# Side-chain substitutions in a minibinder against Burkholderia FlhC

The target was an FlhC family transcriptional regulator from Burkholderia, with the sequence: MNSDSNSDGLVHGAQDILDAVAMIRLGARPQMLEIELAMPRDRLLRLYREVKGVSPPKGLLPFSSDWYLTWIANIHASLFYTIYSFLRFKAKCSRVDALVKAYSLYSERCYVAGCCTSLDMTRAWLLIRFVENGDLSCTKCIECGAKFIAYRHDTRRKRVCVSCRPPARAGKRTSGSRKR

The starting design was a 71-residue, three-helix minibinder: QGERLSGFSREDFEEAKKEAKKMAKKAKKNSGEDDEEFQEFLAYFYLINKILSGDDDDDDELWELIEELLE

The target site comprised a helical surface between W71 and A113, the strand from A146 to F148, and nearby loops containing C115, C144, C164 and P166. All structures and effects were computed, and none was measured experimentally. Each variant was made from, and compared with, the best design so far, termed the parent sequence. The starting design had no reliably predicted binding mode.

## Helix 1, helix 2 and the connecting loop

Changing D to E at position 35, in the binder's loop, lowered predicted affinity. The substitution lengthened an acidic side chain, but neither design docked convincingly, so contacts could not explain the difference.

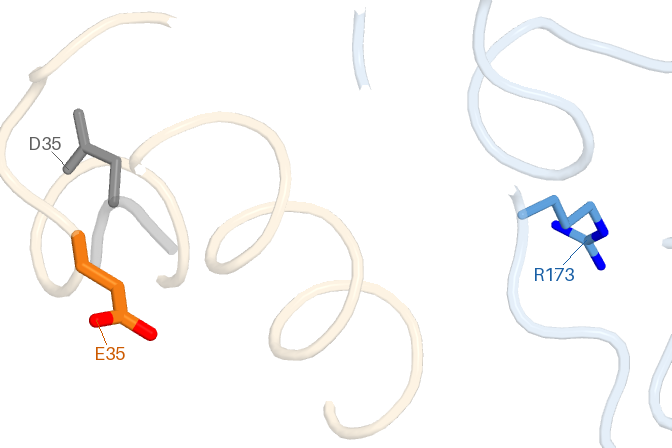
D to E at position 35 near target R173, with the old side chain gray, the new one orange and target residues blue. Throughout, dashed lines are the polar contacts of just the one model drawn; the text follows the consensus of the predictions, so the two can differ.

The next variant combined N to D at position 30 (helix 1), D to W at position 35 and N to S at position 49 (helix 2). Computed binding went down, and the binder's placement remained uncertain.

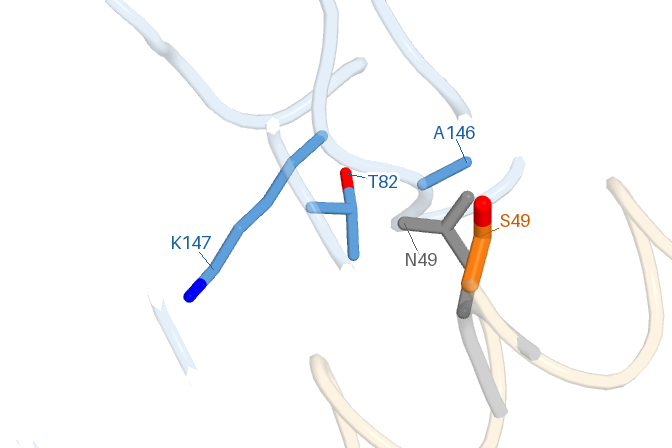
N to S at position 49, with target T82, A146 and K147.

With A to G at position 27, predicted affinity fell. Glycine generally destabilizes helices and may have loosened helix 1, although there was no dependable interface to examine.

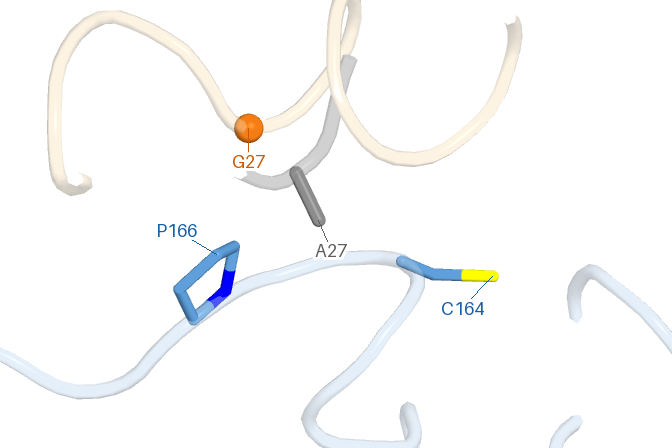
A to G at position 27 near target C164 and P166, with the old binder superimposed on the new pose.

N to E at position 30, paired with F to Y at position 41 in helix 2, reduced computed binding. Neither the added charge nor the added hydroxyl could be assessed without a settled pose, and the starting design remained the parent sequence.

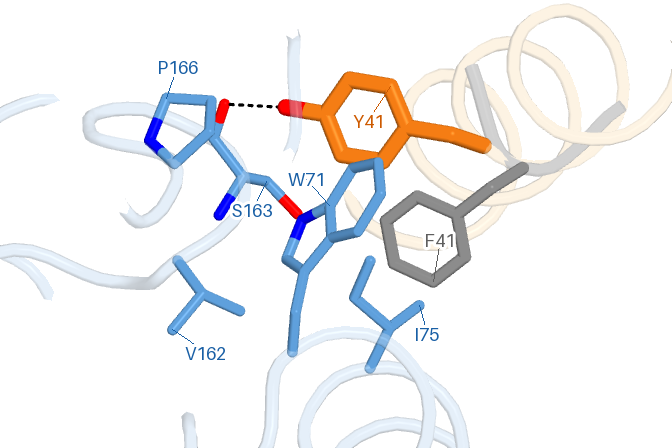
F to Y at position 41 near target W71, I75 and P166, with the old binder superimposed on the new pose.

## Helix 3 and the far end of the interface

Substituting L to K at position 62, in helix 3, raised predicted affinity, and the variant became the parent sequence. The binder now adopted a well-defined pose, with the lysine against target F86. Its hydrocarbon stem could plausibly cover the ring while its amine stayed solvated. However, it also lay near the like charge of target K90, so local contacts did not fully explain the gain.

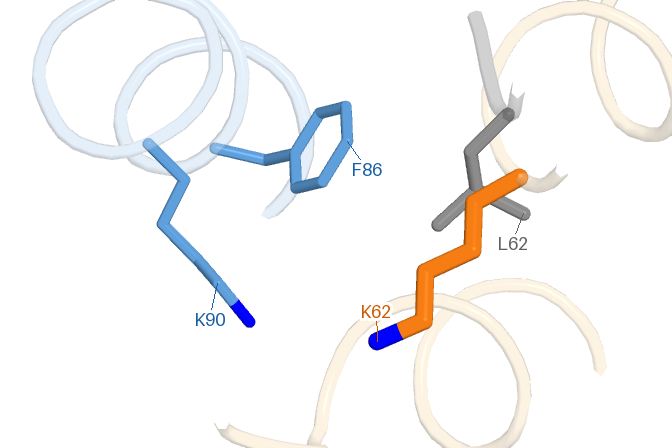
L to K at position 62, with target F86 and K90.

When N to K at position 30 accompanied D to H at position 59 (helix 3), computed binding went up, and both were retained. Binder K30 kept the asparagine's contact with target P166 and added a hydrogen bond to the backbone of C164. Binder H59 touched target A91 as well as F86 and K90, which the aspartate had already reached. Either addition may have outweighed the loss of contact between binder Y46 and target A146.

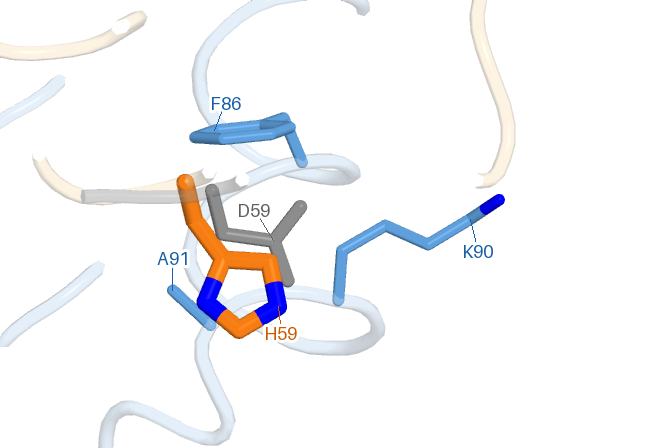
D to H at position 59, with target F86, K90 and A91.

S to A at position 31 (helix 1) and E to G at position 37 (helix 2) together increased predicted affinity and were carried forward. Like serine, the alanine rested on target W71 and P166, nonpolar rings that probably suited a methyl group, and its backbone now hydrogen-bonded to that of target G171. The glutamate had lain against target A113 and G114, whereas glycine only grazed A113. Removing a charge from that uncharged patch may also have helped.

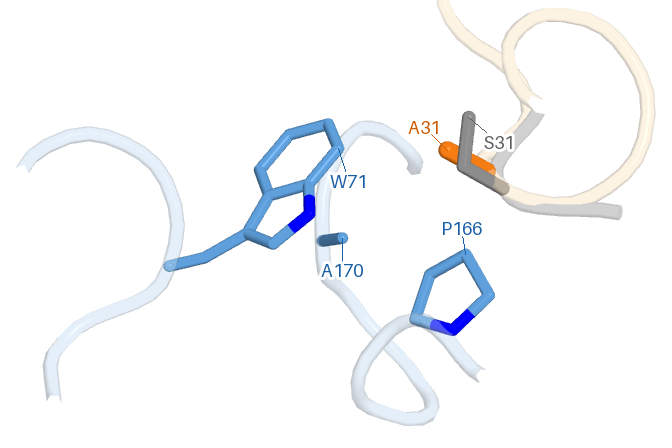
S to A at position 31, with target W71, P166 and A170.

## Helix 2 and its surroundings

Computed binding went up with F to Y at position 45, which entered the parent sequence. The ring remained against target S78, L79 and A146, and the residue gained a hydrogen bond to the backbone of target K147. Since only a hydroxyl had been added, this bond was the likely source of the improvement.

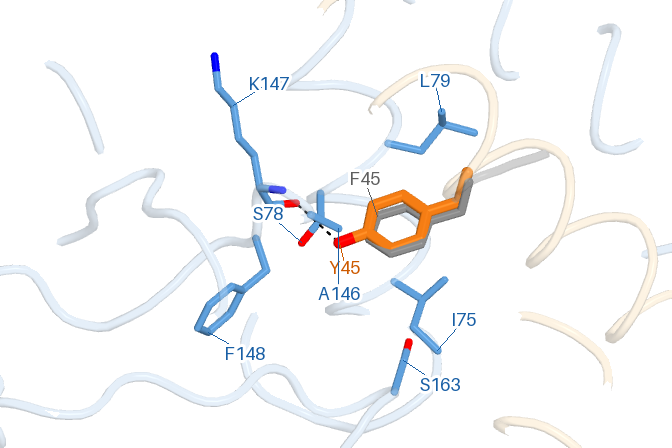
F to Y at position 45, with target S78, L79, A146 and K147 among the surrounding residues.

A variant carried F to H at position 38, I to R at position 48 and L to Y at position 52, all in helix 2. Predicted affinity fell sharply, and the binder no longer docked reliably. In the parent sequence, F38 had covered target W71, I72 and I75, I48 had met target L79, and L52 had met target T82 and F86. Polar, charged or bulkier groups probably fitted these largely hydrophobic surfaces poorly, although their individual effects were not separated.

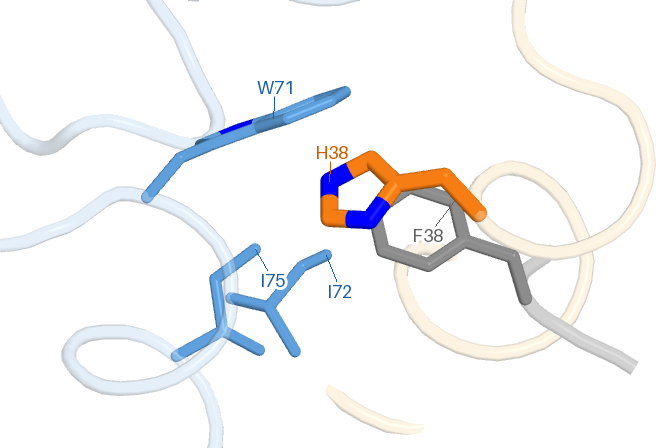
F to H at position 38, with target W71, I72 and I75.

Combining E to L at position 33 (loop), I to V at position 48 and I to K at position 66 (helix 3) sent computed binding down. Residue 33 moved from target G171 to W71, valine touched target T82 as well as L79, and residue 66 left target L105 for F86. Elsewhere, binder S53 and W63 gained contacts, while F41, L52 and H59 each lost one. Exchanging the hydrophobic partner of target L105 for a charged residue was one plausible cost in this rearrangement.

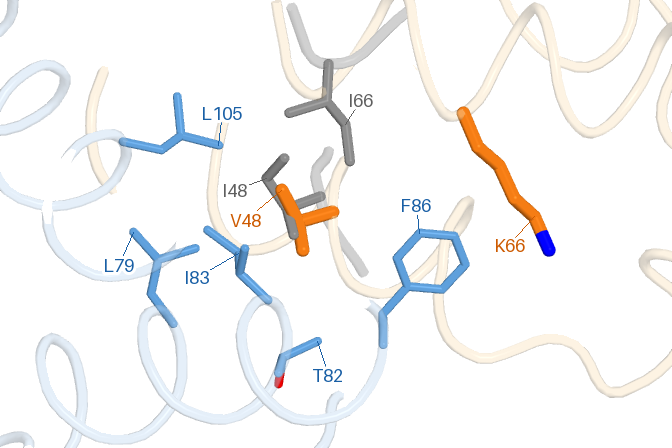
I to V at position 48 and I to K at position 66, with target L79, T82, F86 and L105.

With E to K at position 40, Y to F at position 44 and L to V at position 52, predicted affinity rose, giving a new parent sequence. The glutamate had only brushed target R109, V112 and A113, whereas lysine settled against A113. Binder F44 preserved the tyrosine's contacts with target L79 and R109 and added L105, perhaps because a ring without a hydroxyl sat more easily among leucines. Valine kept target F86 but gave up T82. No single substitution could be credited.

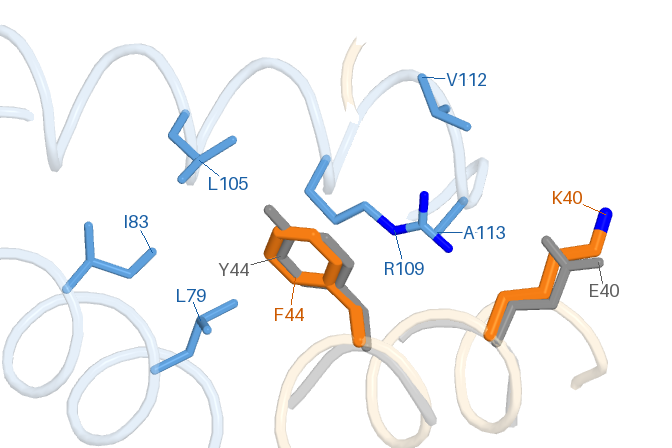
Y to F at position 44 and E to K at position 40, with target L79, L105, R109 and A113.

## Along the target's strand and loops

K to V at position 30, together with N to D at position 49, lowered computed binding. Valine still touched target P166, but its side chain could not replace the hydrogen bond to C164, a possible reason for the decline. Aspartate preserved the asparagine's contact with target A146 and its bond to the K147 backbone. Binder M23 gained target C144, while binder W63 lost target K101.

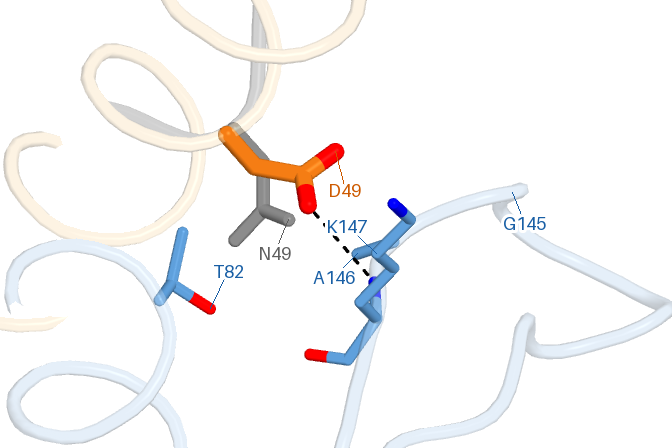
N to D at position 49, with target T82, A146 and K147.

After I to T at position 48 and N to R at position 49, predicted affinity fell steeply and the pose became uncertain. Threonine offered less hydrophobic surface to target L79, and arginine may have been too long for the asparagine's place beside target A146 and K147. Either could have unseated the helix.

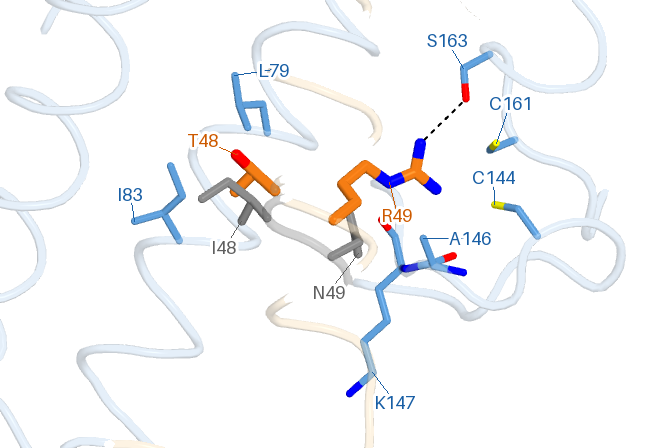
N to R at position 49 and I to T at position 48, with target L79, A146 and K147.

Computed binding was essentially unchanged by D to K at position 34 (loop), K to R at position 40 and L to Y at position 69 (helix 3), so none was kept. Residue 34 made no persistent target contact in either form. Arginine kept the contact with target A113 and added a bond to its backbone, and tyrosine newly reached target R109. The loss of contact between binder W63 and target K101 may have offset these additions.

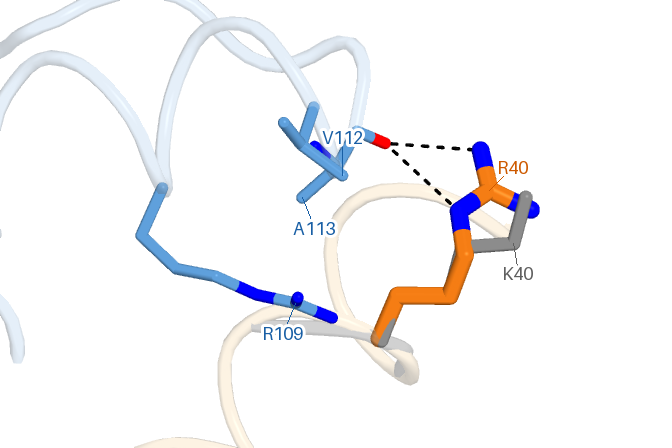
K to R at position 40, with target R109, V112 and A113.

F to L at position 41 with D to E at position 56 (loop) left predicted affinity about level, and the parent sequence stood. Leucine retained target H76, L79, C110 and C115, lost I75 and Y106, and gained R109, suggesting that an aliphatic group could also occupy this pocket. Neither acid at position 56 engaged the target steadily. Binder Y46 and L69 formed hydrogen bonds with target S163 and R109, respectively, while binder W63 lost target K101.

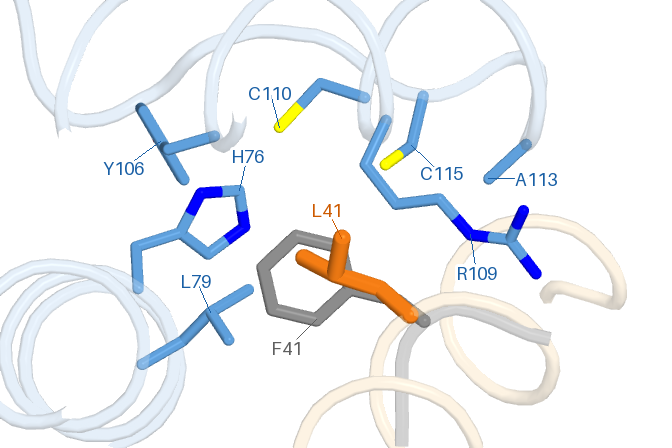
F to L at position 41, with target H76, L79, Y106, C110 and C115.

## The resulting interface

The best design overall carried K30, A31, G37, K40, F44, Y45, V52, H59 and K62. It had a confidently modelled interface and far higher predicted affinity than the starting design: QGERLSGFSREDFEEAKKEAKKMAKKAKKKAGEDDEGFQKFLAFYYLINKIVSGDDDDHDEKWELIEELLE

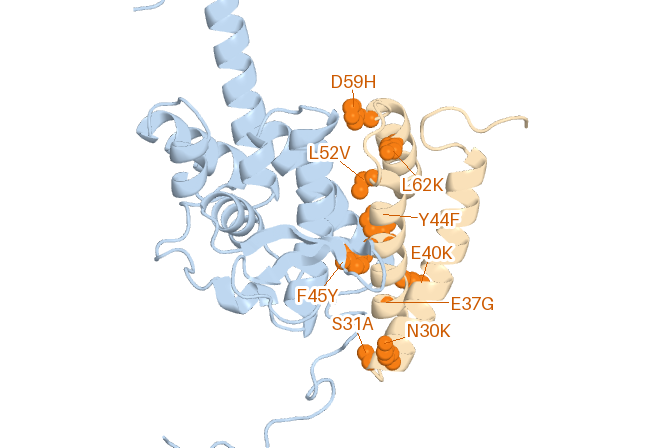
The final complex, with the target pale blue, the binder pale orange and side chains differing from the start as orange spheres.

The predictions favored a hydrophobic face on helix 2, with binder F38, F41, L42, F44, I48 and V52 covering target W71, I75, L79 and F86. On helix 3, binder W63, I66 and L70 covered target L105, while H59 and K62 lay against target F86. A small nonpolar residue at position 31 appeared to suit target W71 and P166.

They also favored polar groups able to reach the target backbone, namely Y45 and N49 for target K147, and K30 for target C164. Tyrosine at position 45 and lysine at position 62 had the clearest support, since each was introduced alone.

The predictions argued against polar or charged replacements at binder positions 38, 48 and 66, a bulky ring at 52, arginine at 49 and valine at 30, although each was tested only alongside other substitutions.